The starting design is an 81-residue minibinder modelled against adenosine deaminase.

Starting design: DDDFDFSDFDFDDDDDGEGVPFFISAEVFYFDDNGNRLVQASDFSNSIALFLSLLRRAARQRSRRDLKKFVKQFALRLVSS

Target: MRRGPRRGRRRLRRDPLRPEQHLEGGLTLEEVVEAVNEGFREGERRARENGHRIRVGALLTAMRHAARALEIAELANRYRDLGVVGFDIAGAEAGFPPTRHLDAFEYLKRENNHFTIHAGEAFGLPSIWQALQWCGADRLGHGVRIIDDIKVADDGSLALGRLASYVRDKRIPLELCPTSNLQTGAASSYAEHPIGLLRRLHFRATVNTDNRLMSGTSMSAEFQHLVSTFHYTLDDMQWFTVNAMKSAFIPFDERLAMISDVIKPGYAELKSEWLFRNVASASAVTRDSASGGS

This is the structural model for those sequences.
């Protein structure tokens, strides 16, 4: 944190000395963002060359304990048309409420920007409440503790509290990370992970890897755990995938096109292939069981 | 194509982003994989959370240009699955 204007006239303001003063290893924050976006664009190009399509948007994420959230929010806004799609805040949740950074969130809202806030993983309902009602987050990173506002009656029926009802009614995306949540102890097993209940109650839940390198997982692995645990179908997987695209910070027209032209047709084709394969496999098993063939 | 060796980075060493002023995460959408037609998925990843810690270590022995290349290659690897 810069102390103030005591460095002489030539370095009193942020304009000529924007994030450049915070070099980590000799790069300005702008240079880091630009280099990251170059890597993301190269990844998109390489995928296309191999017959695949990916779409990558960068989020600039401030640390809850640091005093630089507004500076990072301004950086995100500056790069909004150069690969940065939004802002996030993460880090230690307990003891560092997101309301410490209201100036950043008010700035982002005035600039018509998008942001997510990690809340409801390590701390409970108050963190979620602050992220939504004070800070105005568009999405919640994790948000698994929203289930603490859902009561299970003696007959097994479910009653949502006022905050849980708000989250579901407003279609607030929950960025759920099953494997990561098991590793951090936020959930005890895949079967006990809140995603099962949240799916049943039609919250805007999405499936995510969190930190791929640290969690040792992939999107395919995450879906595989969910299928094995909850017996989810292709319809469930499509539901999660559509939720995720609806929740993305990329432009609306792009999201609509991806859903209508790519996601839904792709799942329709996959469902047809699975139906054909299942019918052919059942016939082959019956014939091969009688003949002992392959 | 990758001049940088990521093996020096210890991902299980107090690398929760302590002392890091910010990091960059990725919102990634996959539409298929090689012949398996992997369903499209969104990934709200904090995979770059350790990035500035990794950058700090890499910078001790690299020029400014090499550091930019390191950052680009790391970001590329992160989204190439």

The binder's first strand pairs backbone to backbone with the target between Arg53 and Thr61. Its second strand lies near target Met219 and Thr241, and its first helix begins beside target Asn208 and Asp210. Its second helix rests along the target helix that carries Val36, Gly39 and Phe40. All structures and outcomes here are computed predictions, and no binding has been measured.

Problem 1. How does the starting design respond to P21E, in the loop before the first strand, with A41V in the second strand?

Solution. It becomes a better predicted binder, and both mutations are carried forward. Binder Pro21 rests against target Arg68; Glu21 keeps that contact, adds a salt bridge to it and reaches target Ala66. Binder Val41 meets target Ala244, whereas the alanine meets Met219. The charge pair is a plausible source of the gain, though the two mutations are not tested separately.

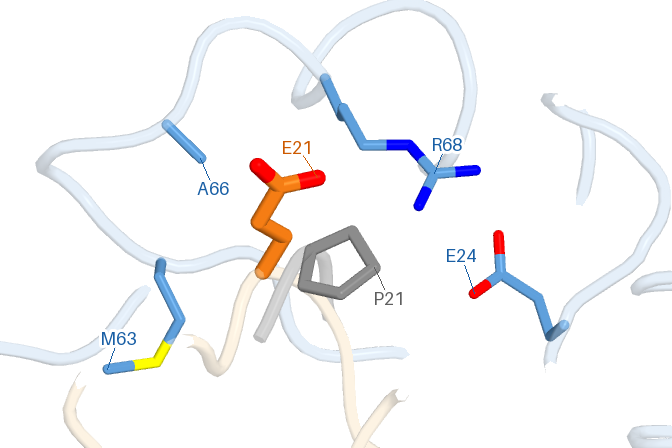
P21E near target Ala66 and Arg68, with the old side chain gray, the new one orange and target residues blue. Dashes in these pictures mark polar contacts in a single prediction; the discussion ignores those that don't recur across predictions.

Problem 2. What follows from F44M and L52M, both in the first helix?

Solution. Predicted binding is about the same, and the running best stands. Binder Met44 only grazes target Glu175, which Phe44 lies against, while position 52 stays marginal to target Glu24. These hydrophobic swaps seem to alter little that matters.

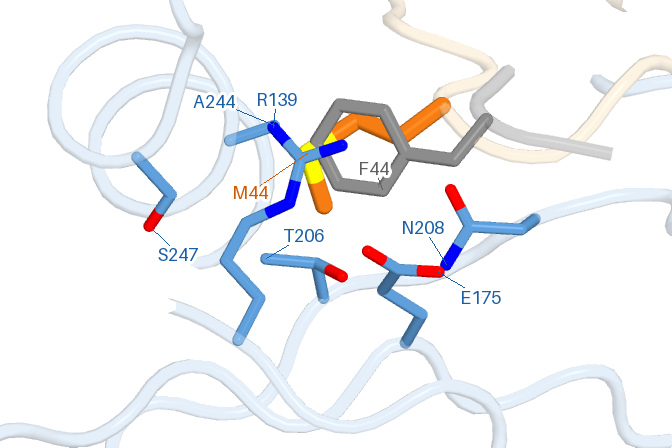
F44M near target Arg139, Glu175 and Asn208.

Problem 3. What is the effect of L38F in the second strand with L76R in the second helix?

Solution. The design is predicted to bind about as tightly as the running best, so neither is kept. Binder Phe38 makes fuller contact with target Phe223. Binder Arg76 retains the leucine's contacts with target Gly39, Glu42 and Arg46, but brings a like charge close to Arg46. A gain and a cost may cancel, or both may be small.

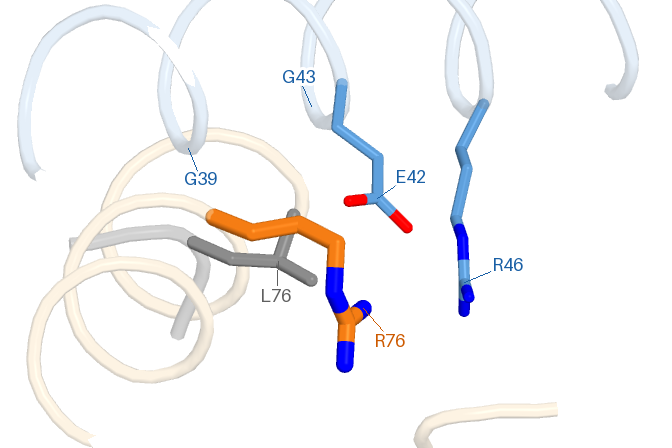
L76R beside target Gly39, Glu42 and Arg46.

Problem 4. How does the first strand take F23E and A26E?

Solution. The result is a poorer predicted binder and is dropped. In the running best, Phe23 lies against target Thr61, Met63 and Ala90, and binder Ala26 against target Phe40. The mutant cannot be placed reliably, so its contacts are unknown. Burying carboxylates in largely nonpolar surroundings is a likely cost.

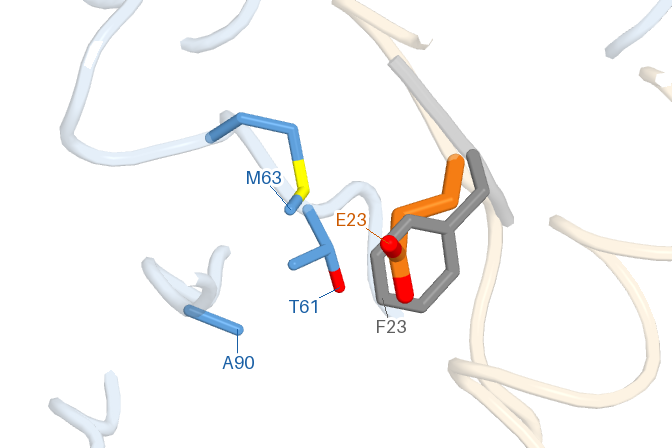
The site of F23E, with target Thr61, Met63 and Ala90.

Problem 5. What happens with N34A, in the loop between the strands, and A75I in the second helix?

Solution. This variant is predicted to bind more weakly and is set aside. Binder Asn34 only brushes target Glu269, whereas binder Ala75 sits against target Val36 and Phe40. No dependable arrangement emerges for the mutant, but branched isoleucine may be too bulky where the helices meet.

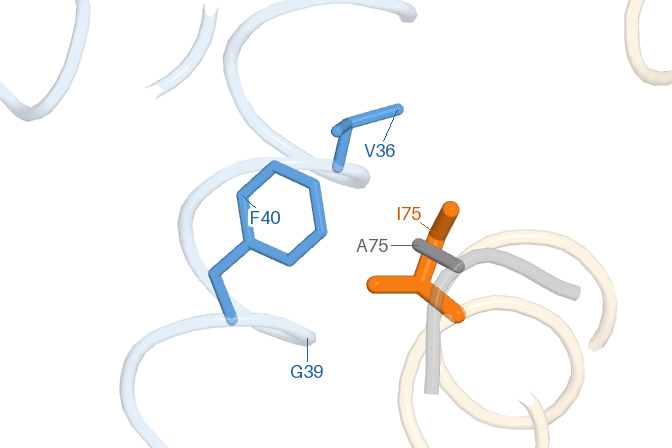
The site of A75I, with target Val36, Gly39 and Phe40.

Problem 6. What do the loop mutation E21V and the second-helix mutation K72W do together?

Solution. They give a poorer predicted binder, and neither is kept. Valine cannot form binder Glu21's salt bridge to target Arg68, and tryptophan adds a large ring where binder Lys72 meets target Glu38. Either could hurt, and the mutant's placement is too uncertain to tell which.

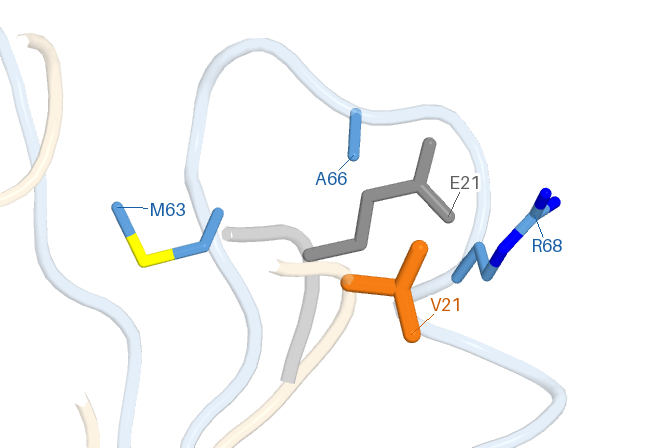
The site of E21V, with target Met63, Ala66 and Arg68.

Problem 7. How do S45Q and S47I, early in the first helix, affect the design?

Solution. Predicted binding is essentially unchanged, and the running best stays. Both serines only skim target Asn211. Binder Gln45 does likewise and Ile47 has no lasting contact, suggesting that these positions are peripheral in this pose.

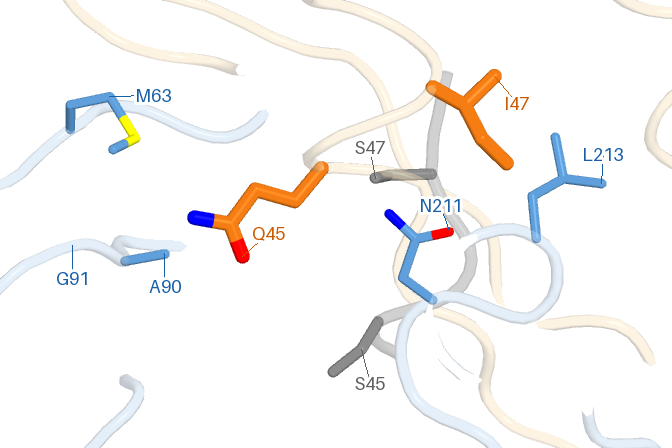
S45Q and S47I near target Asn211 and Leu213, with the old binder laid onto the new pose.

Problem 8. What comes of F23T and D43E in the strands, with S81A at the C-terminus?

Solution. The variant is about level with the running best in predicted binding and is not adopted. Binder Thr23 loses the ring's contacts with target Met63 and Ala90 but keeps the backbone hydrogen bond to Thr61. Binder position 43 stays marginal to target Asp210, and position 81 still bonds through its backbone to target Arg212. Such backbone bonds can survive a change of side chain, which may explain the tolerance.

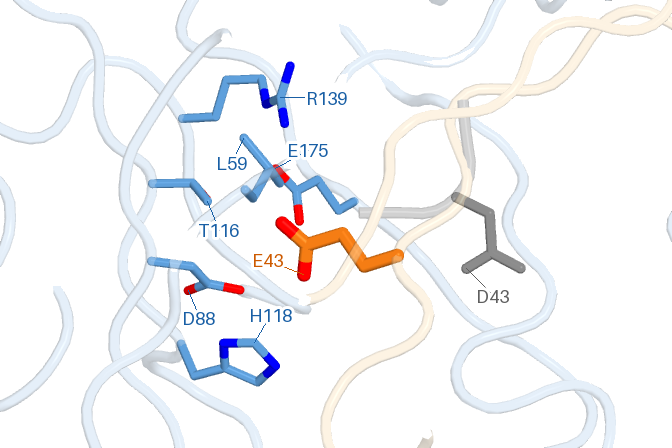
D43E with target Asp88, Arg139 and Glu175, the old binder laid onto the new pose.

Problem 9. How does the design fare with F23G in the first strand and N36F and R37P in the second?

Solution. It is predicted to bind far more tightly, and all three mutations enter the running best. Binder Asn36 and Arg37 have no persistent target contact. In their place, Phe36 nestles against target Leu234, Met237 and Leu270, while Pro37 meets target Ile263, Gly266 and Tyr267, with a backbone hydrogen bond to that tyrosine. Binder Gly23 preserves the pairing with target Thr61, and binder Ser25 gains a hydrogen bond to target Asp88. Covering the hydrophobic patch is the likeliest explanation, although no mutation is isolated.

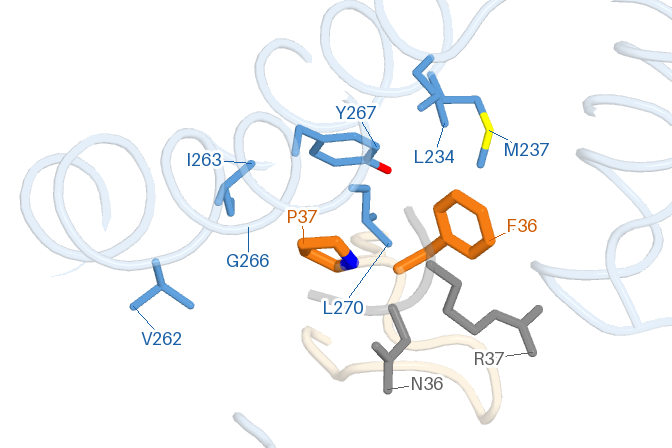
N36F and R37P near target Leu234, Met237, Ile263 and Tyr267, with the old binder laid onto the new pose.

Problem 10. What results from R60W in the first helix and K72A in the second?

Solution. The pair makes a better predicted binder and is carried forward. Neither residue at binder position 60 holds a target contact, and Ala72 meets target Glu38 as the lysine does, so local contacts do not explain the gain. Elsewhere, hydrogen bonds form from binder Ser25 to target Thr61 and from binder Asp43 to target Asp210, while some other contacts lapse.

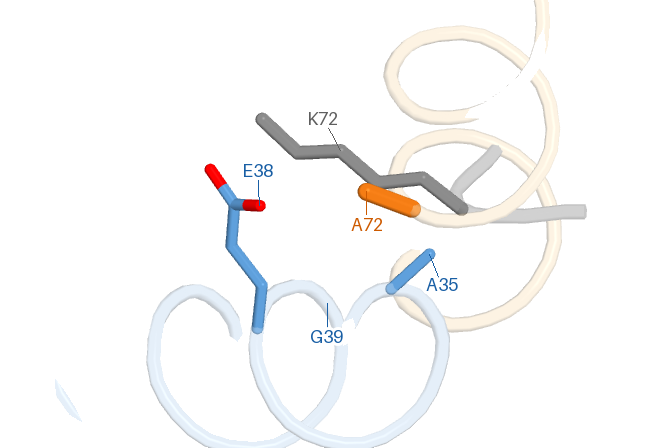
K72A beside target Ala35, Glu38 and Gly39.

Problem 11. What is the outcome of L38Q and V39S in the second strand, with F44L in the first helix?

Solution. This is a far poorer predicted binder and is discarded. In the running best, Val39 fits against target Thr241, Ala244 and Met245, which serine scarcely reaches. Binder Gln38 keeps contact with target Phe223, adds Met219 and hydrogen-bonds to Ser220. Binder Leu44, like the phenylalanine, touches target Phe40. Losing nonpolar packing along the second strand probably outweighs the new hydrogen bond, though F44L may contribute.

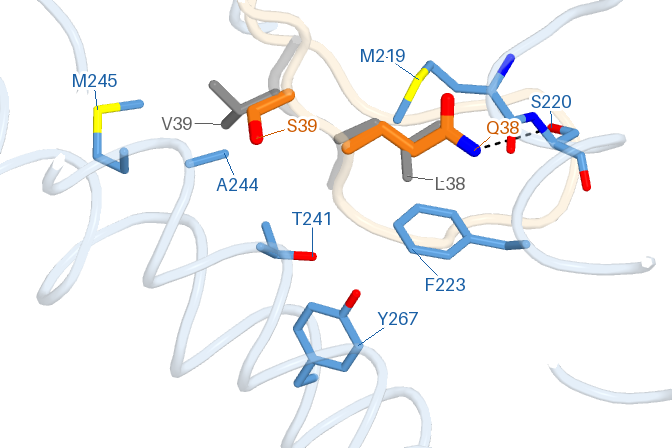
L38Q and V39S among target Ser220, Phe223, Thr241, Ala244 and Met245.

Problem 12. What happens when A26I in the first strand accompanies R64P in the second helix?

Solution. The design is predicted to bind more weakly, leaving the running best in place. Binder Ile26 reaches target Val56 as well as Phe40, but binder Val28 loses its own contact with Val56, which hints at crowding. Binder Pro64 gives up the arginine's salt bridge to target Glu31. Either change could account for the decline.

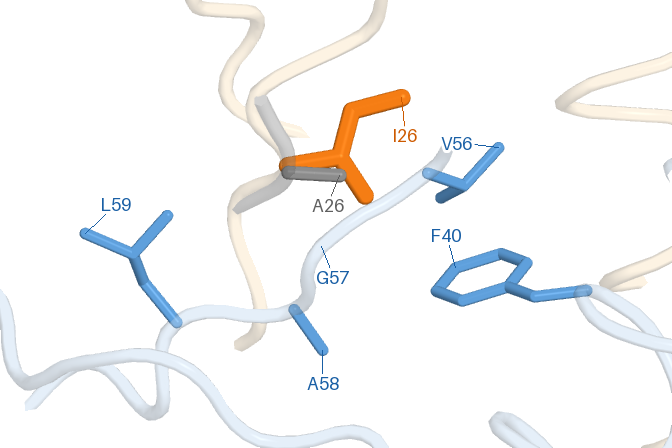
A26I near target Phe40 and Val56.

Problem 13. How do the loop mutation V20P and the second-strand mutation Q40E compare with the running best?

Solution. Predicted binding hardly moves, and neither is kept. Binder position 20 remains at the fringe of target Met63. Binder Glu40 retains the glutamine's hydrogen bonds to target Thr209 and adds a salt bridge to Arg212. The cost of stripping water from the charge may offset that bridge.

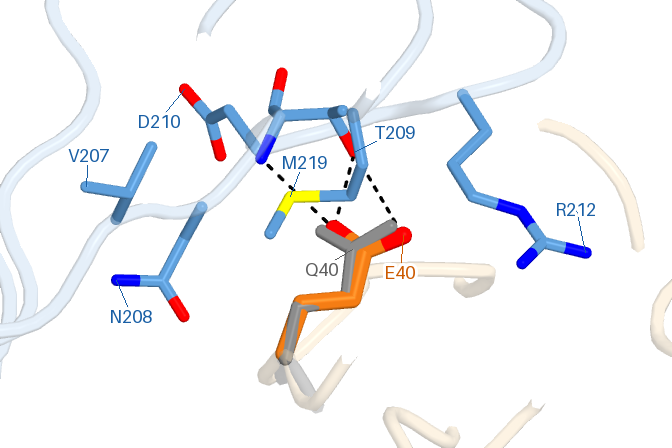
Q40E among target Asn208, Thr209, Arg212 and Met219.

Problem 14. What if Q40E comes instead with S63A, between the helices, and K69Q in the second helix?

Solution. This combination is predicted to bind far more weakly and is rejected. Binder Glu40 again bridges to target Arg212, binder Gln69 hydrogen-bonds to target Arg46, and binder Ala63 brushes target Leu27. However, the binder shifts, and its Ile24 leaves target Leu60 while its Phe29 leaves target Arg53 and Ile54. Since Q40E is tolerated in the previous trial, its new partners or the combination are the likelier cause, perhaps by disturbing first-strand packing.

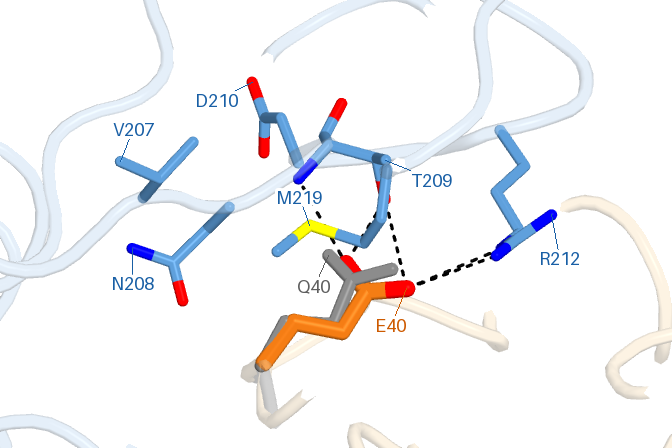
Q40E with target Thr209, Asp210 and Arg212.

The best design overall comes from trial 10 and carries P21E, F23G, N36F, R37P, A41V, R60W and K72A. It is a far better predicted binder than the start, with a confidently modelled interface.

Final design: DDDFDFSDFDFDDDDDGEGVEFGISAEVFYFDDNGFPLVQVSDFSNSIALFLSLLRRAAWQRSRRDLKKFVAQFALRLVSS

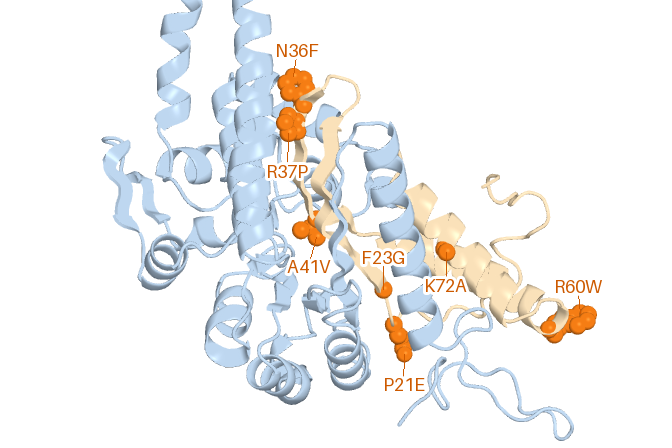
The final complex, with the target pale blue, the binder pale orange and side chains that differ from the start as orange spheres.

The predictions favor a binder whose first strand pairs with target Arg55, Gly57, Leu59 and Thr61, supported by nonpolar side chains at binder positions 22, 24, 28 and 29. Binder Glu27 pairs with target Arg139, while binder position 23 seems to need only its backbone. On the second strand, the favored pattern is a hydrophobic run of Phe36, Pro37, Leu38 and Val39 against the target's helices, followed by Gln40 hydrogen-bonding to target Thr209. The binder's second helix does well with small residues at 72 and 75 and nonpolar ones at 71 and 79. Glutamate appears to suit binder position 21, near target Arg68, and arginine position 64, near target Glu31.

Because the mutations come in groups, the cautions are inferences: avoid acidic residues at binder positions 23 and 26 together, bulk at 26, 72 or 75, polar replacements at 38 and 39, and proline at 64. An added hydrogen bond or salt bridge does not ensure tighter predicted binding, especially when packing along the strands is lost.